# Mutating a minibinder against a bacterial DUF4433 domain-containing protein

The surface covered by this 70-residue minibinder has two neighbouring parts: a largely hydrophobic patch on the target's strands, and an exposed strand edge flanked by basic residues. The binder's first helix lies over the patch, the following loop runs along the edge, and its second helix sits alongside.

Target sequence: MTPRLFHVSENAGIARFDPRPSPSTDAGVIGTAVWALAEPFLPNYLLPRDCPRICFRAKDSTTERDRERFLGAARHVVAFEAAWLDQVRSARLALYEMPPETFTDALPEAGYWISRESVTPLGMTRIDDCLAALTAAGAEVRVVQDFWPLCDAVAGSSLRFSIIRKGNAAPRKA

Starting binder: MDDGEEAFVEMLMEMYFDNGDDDIIVDPDELKAVMKRVREFYRRVGREIVFKKYKNERGVIVKVDYREVN

Backbone model:
Amino acid sequence: MTPRLFHVSENAGIARFDPRPSPSTDAGVIGTAVWALAEPFLPNYLLPRDCPRICFRAKDSTTERDRERFLGAARHVVAFEAAWLDQVRSARLALYEMPPETFTDALPEAGYWISRESVTPLGMTRIDDCLAALTAAGAEVRVVQDFWPLCDAVAGSSLRFSIIRKGNAAPRKA
Amino acid sequence: MDDGEEAFVEMLMEMYFDNGDDDIIVDPDELKAVMKRVREFYRRVGREIVFKKYKNERGVIVKVDYREVN
Repeated sequence: MTPRLFHVSENAGIARFDPRPSPSTDAGVIGTAVWALAEPFLPNYLLPRDCPRICFRAKDSTTERDRERFLGAARHVVAFEAAWLDQVRSARLALYEMPPETFTDALPEAGYWISRESVTPLGMTRIDDCLAALTAAGAEVRVVQDFWPLCDAVAGSSLRFSIIRKGNAAPRKA
Repeated sequence: MDDGEEAFVEMLMEMYFDNGDDDIIVDPDELKAVMKRVREFYRRVGREIVFKKYKNERGVIVKVDYREVN
């Protein structure tokens, strides 16, 4: 069963995705090949490209302690620091839904699917409100004053997590 | 060999390994899957990749490098 597949870009003008784009094209979180994200992974990417983020959810081996400590009732958390809130609120993203026919499941653990063929999207939805898009995709959004305590706690946890662009976060406090 | 697969593996290596300003930390299961996918690709062409994990003082993997062995 093939999940719904998506590609998120800040470029709303993409009519067709080619399997070998130039290295100089829009090189976001996912590089230059034709690939898509399976729908469960989409919330991790519903932020401006450079926004540092802490994304997590439970997996089978997640301890009861970590589930209660980090998630409570949430199924999926996307956290980012308050310093980025204005940029997140002003961001404009394009959400492309990709036809599944030529895609194969290249890395199930990260939700990456790839196509060996050029792909014309089924459609594009403009996202003018990332926070609304995140909640609609099933994420609990957390805005934190300091990126690093949560980053360190999650990185040492039993959760399934991705911490992305952490180099763009405000420097650790002394 | 499949050019699309090679491009995908190259992207994985750039994203997850030694990428400078694009720092990423993922849970151990995802990291294992990425390393396995990369290693399997190289083995199909008769090559072996060895990974080296770097941990901070809290024991968290904060960087992964790779090298090819003969």

All structures and outcomes here come from computation, and none has been confirmed by experiment. Each variant mutates the current lead, the best binder so far, and is compared with it. The mutations come in pairs, so their individual effects remain inferences.

## Glutamine in place of Met15, leucine in place of Ile25

This variant is predicted to bind better than the starting design. In the first helix, Gln15 turns a nonpolar contact with target Tyr112 into a hydrogen bond. In the loop, Leu25 keeps isoleucine's backbone hydrogen bond to target Ile163 and its contacts with Ile163 and Lys166. Both mutations enter the current lead.

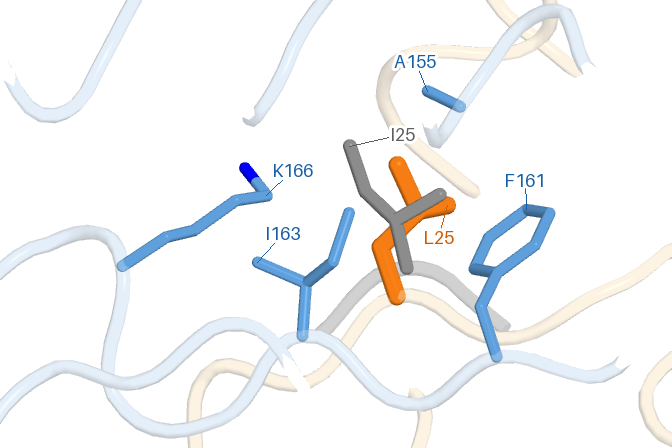
Leucine in place of Ile25 near target Ile163 and Lys166, with the old side chain gray, the new one orange and target residues blue. Throughout, dashed lines are the polar contacts of just the one model drawn; the discussion ignores those that don't recur across predictions.

## Glutamate in place of Phe8, valine in place of Leu25

Predicted binding is sharply reduced. Phe8, in the first helix, rests against target Ala106, Leu107, Tyr112 and Ile114, whereas glutamate reaches only Ile114. Val25 keeps the backbone bond but loses side-chain contact with target Ile163. Putting a charge on a hydrophobic patch is probably the larger cost.

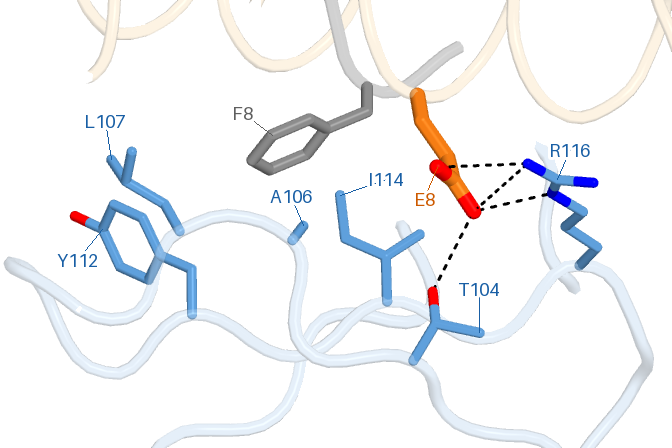
Glutamate in place of Phe8, with target Ala106, Leu107, Tyr112 and Ile114.

## Glutamate in place of Asp2, tyrosine in place of Val26

The modelled interface deteriorates badly. Near the binder's N-terminus, Asp2 forms a salt bridge with target Arg116, which glutamate fails to keep despite its matching charge. Val26 sits against target Ser162, while tyrosine only grazes it and Phe161. The ring may be too bulky for this loop position.

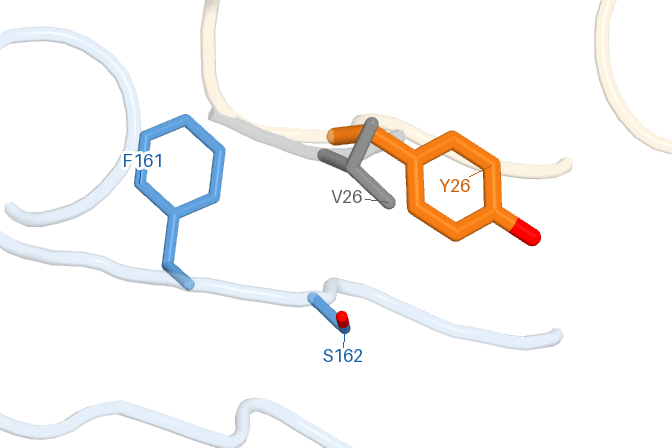
Tyrosine in place of Val26, with target Phe161 and Ser162.

## Glutamate in place of Arg37, phenylalanine in place of Arg47

The pair is predicted to weaken binding greatly. Arg37, in the second helix, donates a hydrogen bond to the backbone of target Ala106, something a carboxylate cannot do. Loop position 47 makes no lasting target contact with either side chain. The lost bond is the visible explanation, though an indirect effect from Phe47 is possible.

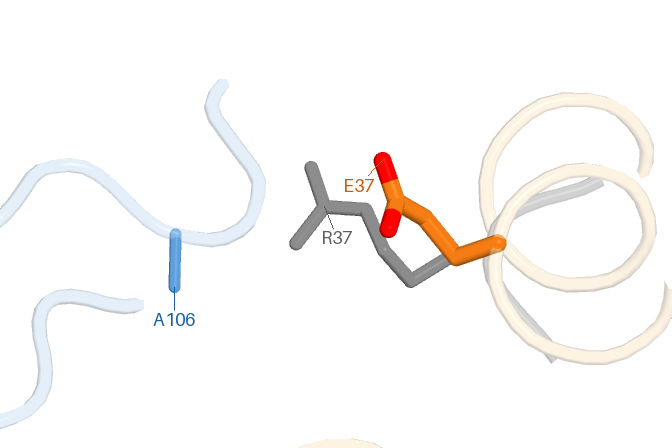
Glutamate in place of Arg37, with target Ala106.

## Arginine in place of Ile24, serine in place of Val26

These loop mutations are predicted to strengthen binding. Arg24 preserves isoleucine's contact with target Ile164 and adds hydrogen bonds to Tyr45, Tyr112 and Ser162. Ser26 replaces valine's nonpolar contact with a hydrogen bond to target Ser162. Elsewhere in the binder, Glu30 also bonds to that serine, and Glu5 pairs with target Arg116.

The target presents a cluster of hydroxyls here, which polar side chains appear to satisfy better than hydrocarbon ones. Both mutations are carried forward into the current lead.

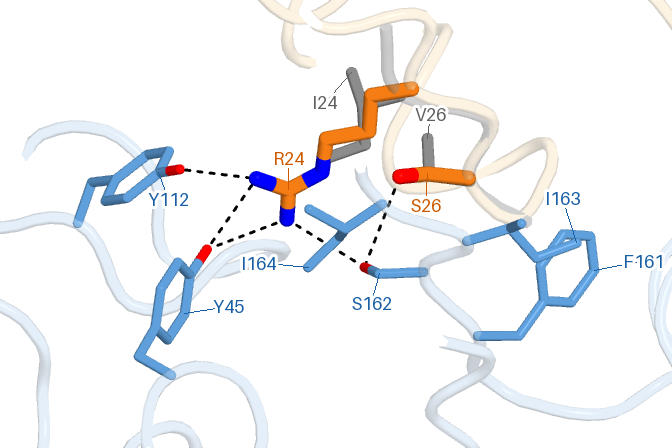
Arginine in place of Ile24 and serine in place of Val26, with target Tyr45, Tyr112, Ser162 and Ile164.

## Arginine in place of Asp2, isoleucine in place of Gly4

Predicted binding is essentially unchanged, so the current lead stays. The salt bridges from binder Asp2 and Glu5 to target Arg116 disappear. Meanwhile Ile4, in the first helix, leans on target Ala33 and Arg116, where glycine only brushed Pro19. The new packing may offset the lost charge pairs.

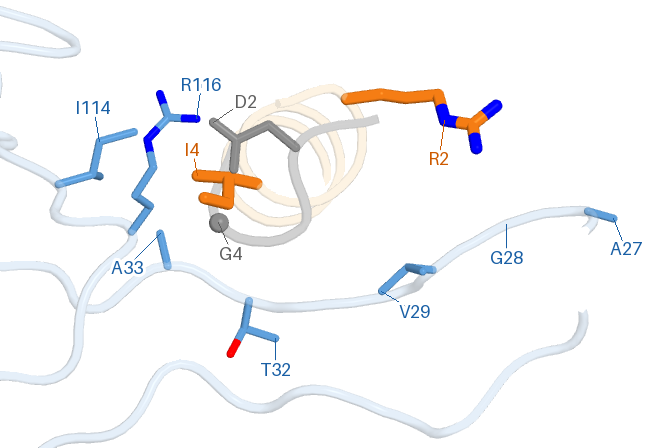
Isoleucine in place of Gly4 and arginine in place of Asp2, with target Val29, Ala33 and Arg116.

## Alanine in place of Asp3, alanine in place of Leu25

This variant is predicted to bind more weakly. Ala3, in the first helix, gives up marginal contacts with target Pro19 and Arg20. Ala25 retains the backbone bond and still touches the target, but binder Ser26 loses its bond to target Ser162. A smaller side chain may seat the loop less firmly.

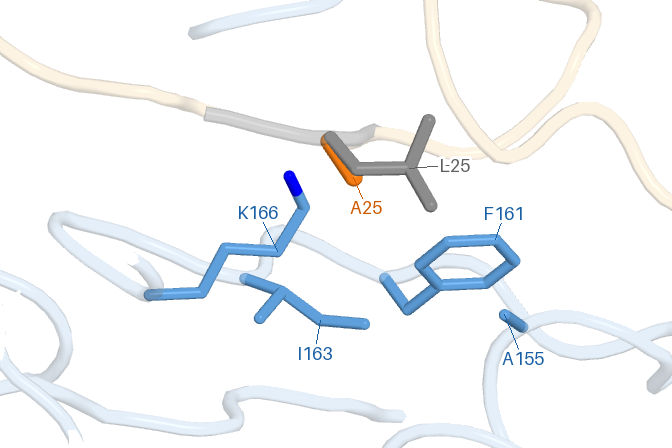
Alanine in place of Leu25, with target Ile163 and Lys166.

## Isoleucine in place of Phe8, isoleucine in place of Val34

The modelled interface deteriorates. Ile8 still meets target Trp35, Ala106 and Ile114, but it loses phenylalanine's contact with Tyr112, as does binder Leu12. In the second helix, Ile34 touches target Leu107 just as valine does. A branched aliphatic group seems to cover the patch less well than a flat ring.

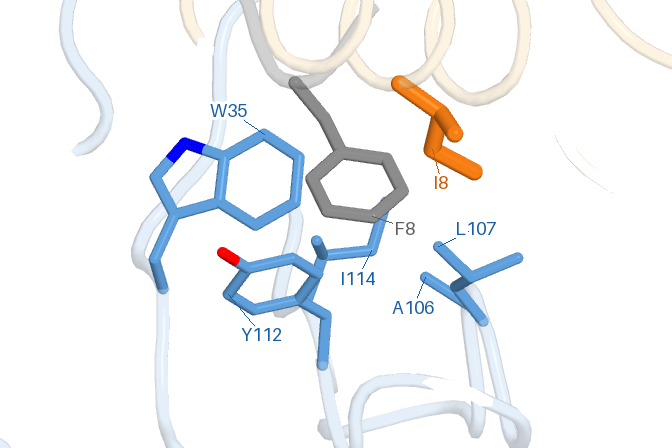
Isoleucine in place of Phe8, with target Trp35, Ala106, Tyr112 and Ile114.

## Tyrosine in place of Phe8, phenylalanine in place of Tyr16

Binding is predicted to be much weaker. Tyr8 gains a hydrogen bond to the backbone of target Ala106 but loses Trp35 and Tyr112. Further along the helix, Phe16 settles against target Leu107, Ala110 and Tyr112, improving on tyrosine's faint contacts. The added hydroxyl at position 8 may displace the ring from its preferred seat.

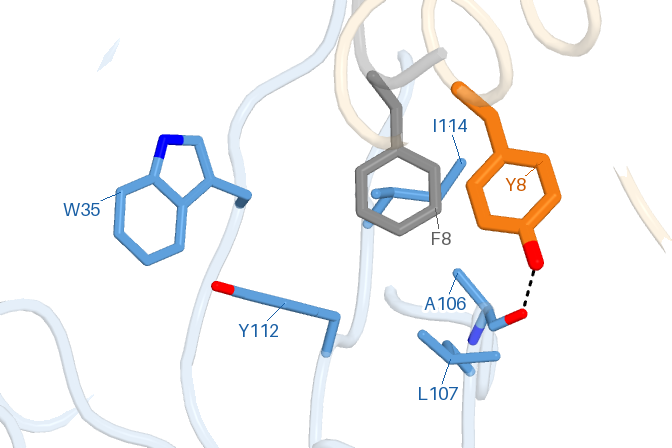
Tyrosine in place of Phe8, with target Trp35, Ala106 and Tyr112.

## Methionine in place of Gln15, arginine in place of Pro28

Predicted binding stays about level, and neither mutation is kept. Met15 returns to a nonpolar contact with target Tyr112, while binder Tyr16 picks up a hydrogen bond to that residue, perhaps compensating. Arg28, at the start of the second helix, drops proline's slight contact with target Phe161. Gln15's hydrogen bond therefore looks replaceable.

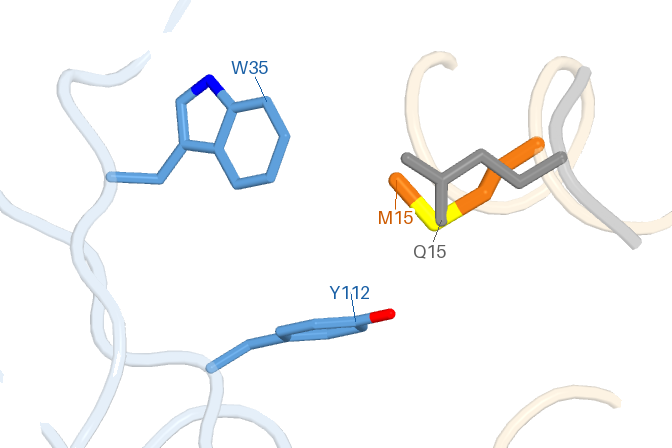
Methionine in place of Gln15, with target Trp35 and Tyr112.

## Tyrosine in place of Phe8, serine in place of Asp23

This combination is predicted to bind far worse. The binder cannot be placed reliably, so its new contacts are unknown. In the current lead, loop residue Asp23 makes a salt bridge with target Lys166 and hydrogen bonds to the backbone of Lys166 and Gly167. Serine lacks that charge, but Tyr8 has already accompanied a large drop and could be responsible.

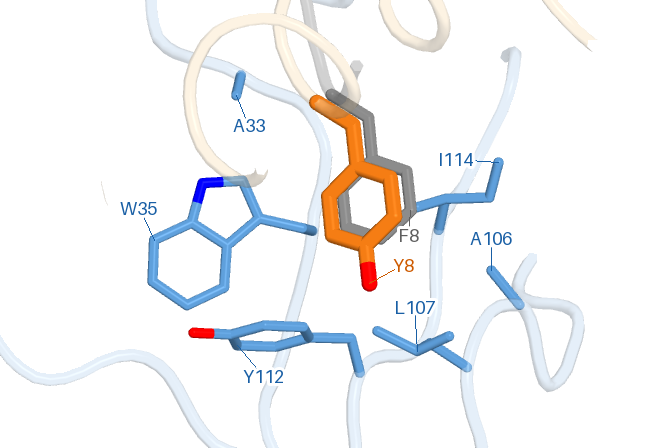
Tyrosine in place of Phe8, overlaid on the current lead's pose, with target Trp35, Ala106 and Tyr112.

## Isoleucine in place of Tyr16, glutamate in place of Asp22

Predicted binding falls steeply. Loop residue Asp22 holds target Arg165 through a salt bridge and backbone hydrogen bonds, while Glu22 makes no persistent contact. Ile16 does touch target Tyr112, but the binder shifts and loses its salt bridges to target Arg116. Aspartate's shorter reach may matter as much as its charge.

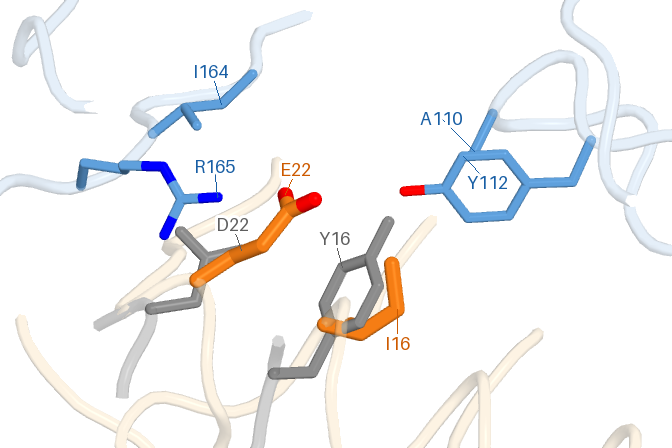
Glutamate in place of Asp22 and isoleucine in place of Tyr16, with target Tyr112 and Arg165.

## Glutamine in place of Asp3, methionine in place of Leu12

The modelled interface is about as good as before, and the current lead stands. Gln3 trades glancing contacts with target Pro19 and Arg20 for equally light ones around Gly31. In the first helix, Met12 takes over leucine's contact with target Tyr112, as is reasonable for a hydrophobic side chain of similar size.

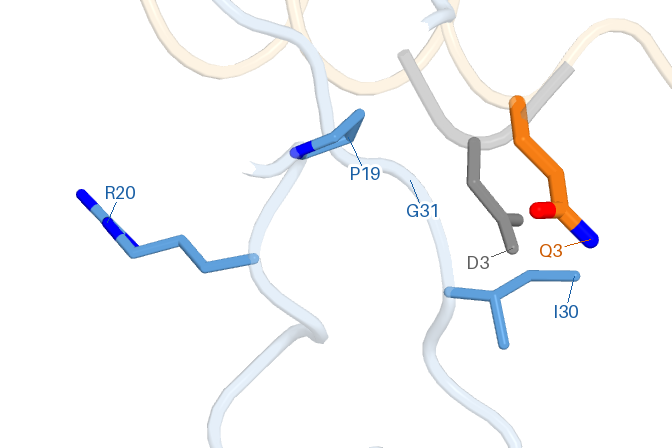
Glutamine in place of Asp3, with target Pro19, Arg20, Ile30 and Gly31.

## Phenylalanine in place of Leu12, glutamate in place of Asp23

The variant is predicted to bind far more weakly. No dependable binding arrangement emerges, so contacts cannot explain the result. Phe12 might crowd target Tyr112, or the longer Glu23 might misalign the bonds to target Lys166 and Gly167.

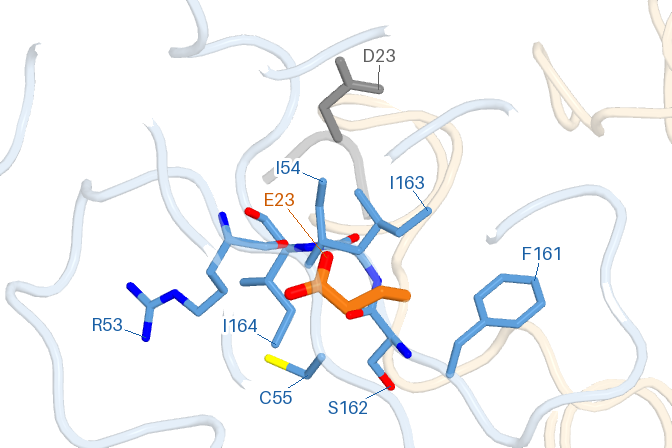
Glutamate in place of Asp23, overlaid on the current lead's pose, with target Ser162, Ile163 and Ile164.

## Methionine in place of Phe8, glycine in place of Asp23

Predicted binding is reduced. Met8 keeps target Trp35 and Ala106 but misses Tyr112 and Ile114. Gly23 loses aspartate's salt bridge and hydrogen bonds, although binder Asp21 gains a hydrogen bond with target Lys166. Both the patch and the loop give up contacts, so either mutation could account for the decline.

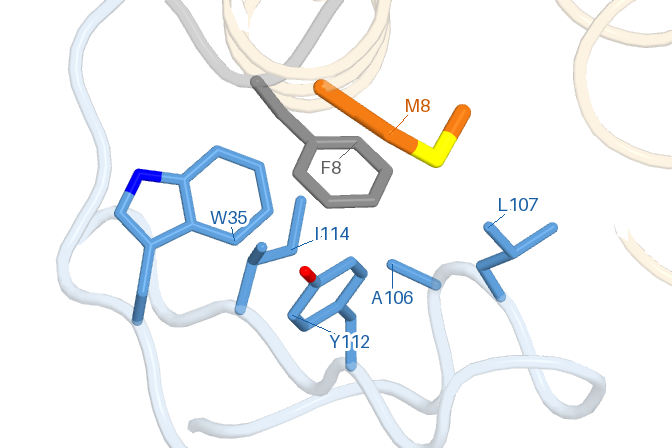
Methionine in place of Phe8, with target Trp35, Ala106, Tyr112 and Ile114.

## Methionine in place of Arg24, histidine in place of Asp27

The modelled interface deteriorates greatly. Met24 still touches target Ile164 but cannot reproduce arginine's hydrogen bonds, and binder Ser26 and Glu30 also release target Ser162. At the loop's end, His27 keeps the backbone pairing with target Phe161 but loses aspartate's side-chain bond to it and the salt bridge with Lys59. Dismantling the polar network is a plausible cause.

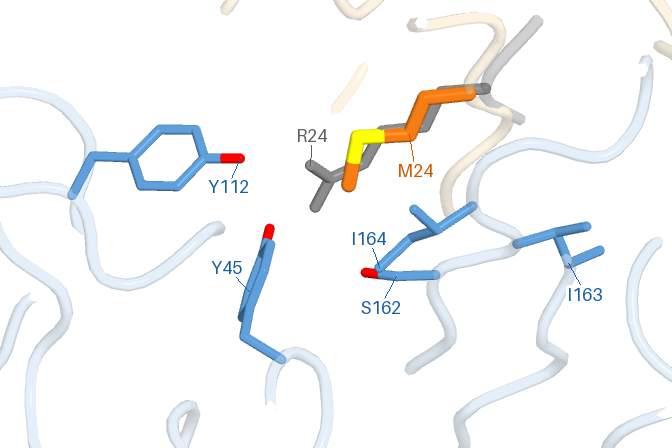
Methionine in place of Arg24, with target Tyr45, Tyr112, Ser162 and Ile164.

## Leucine in place of Met11, serine in place of Asp27

No clear change in binding is predicted, and the pair is not adopted. Leu11, in the first helix, keeps target Trp35 but loses Tyr112. Ser27 forfeits the salt bridge with target Lys59 yet, unlike histidine, preserves the side-chain bond to the Phe161 backbone. A small hydrogen-bonding group may matter more here than charge.

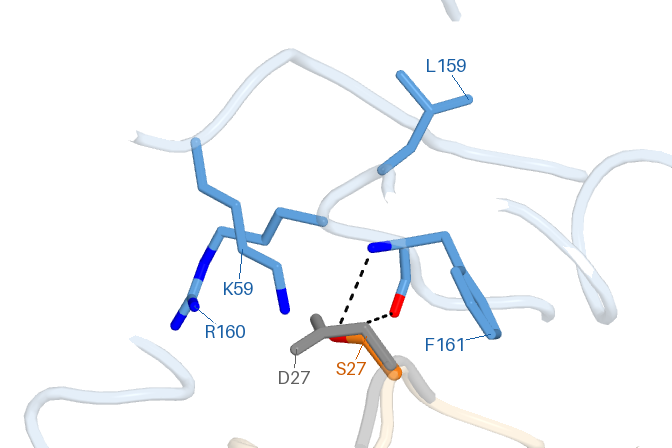
Serine in place of Asp27, with target Lys59, Arg160 and Phe161.

## Phenylalanine in place of Leu25, threonine in place of Ser26

These mutations are predicted to weaken binding. Phe25 keeps its backbone bond but moves from target Lys166 toward Ala155 and Phe161. Thr26 touches target Ser162 without hydrogen bonding, and binder Arg24 and Glu30 lose their bonds to it too. Extra bulk at either position may disturb the network.

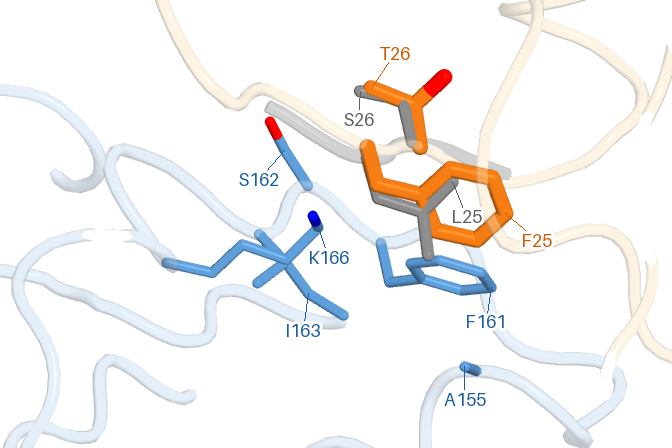
Phenylalanine in place of Leu25 and threonine in place of Ser26, with target Ala155, Phe161, Ser162 and Lys166.

## What the predictions favor

The best design carries Gln15, Arg24, Leu25 and Ser26. Its interface is modelled with confidence, and it is predicted to bind far more tightly than the starting binder.

Final binder: MDDGEEAFVEMLMEQYFDNGDDDRLSDPDELKAVMKRVREFYRRVGREIVFKKYKNERGVIVKVDYREVN

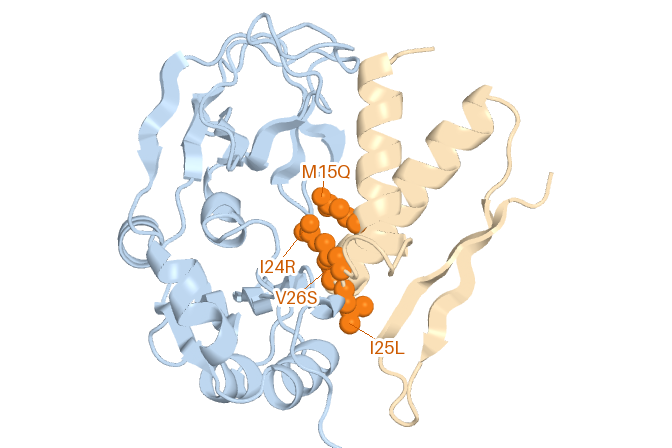
The final complex, with the target pale blue, the binder pale orange and side chains that differ from the start as orange spheres.

On the target's hydrophobic patch around Trp35, Ala106, Tyr112 and Ile114, the predictions favor phenylalanine at binder position 8, supported by leucine or methionine at 11 and 12. Every variant replacing Phe8 fares worse, though each includes a second mutation. Binder Arg37 appears useful as a donor to the target's Ala106 backbone.

Along the target's strand edge, they favor a backbone-paired loop with closely fitted side chains. That means aspartates at 22 and 23 for target Arg165 and Lys166, arginine at 24 and serine at 26 for the hydroxyl cluster, leucine at 25, and aspartate or serine at 27.

The binder's N-terminus and positions 15 and 28 look more forgiving. The changes to avoid are charge or a hydroxyl at position 8, an acid at 37, longer acids at 22 and 23, a nonpolar residue at 24, and added bulk at 25 to 27.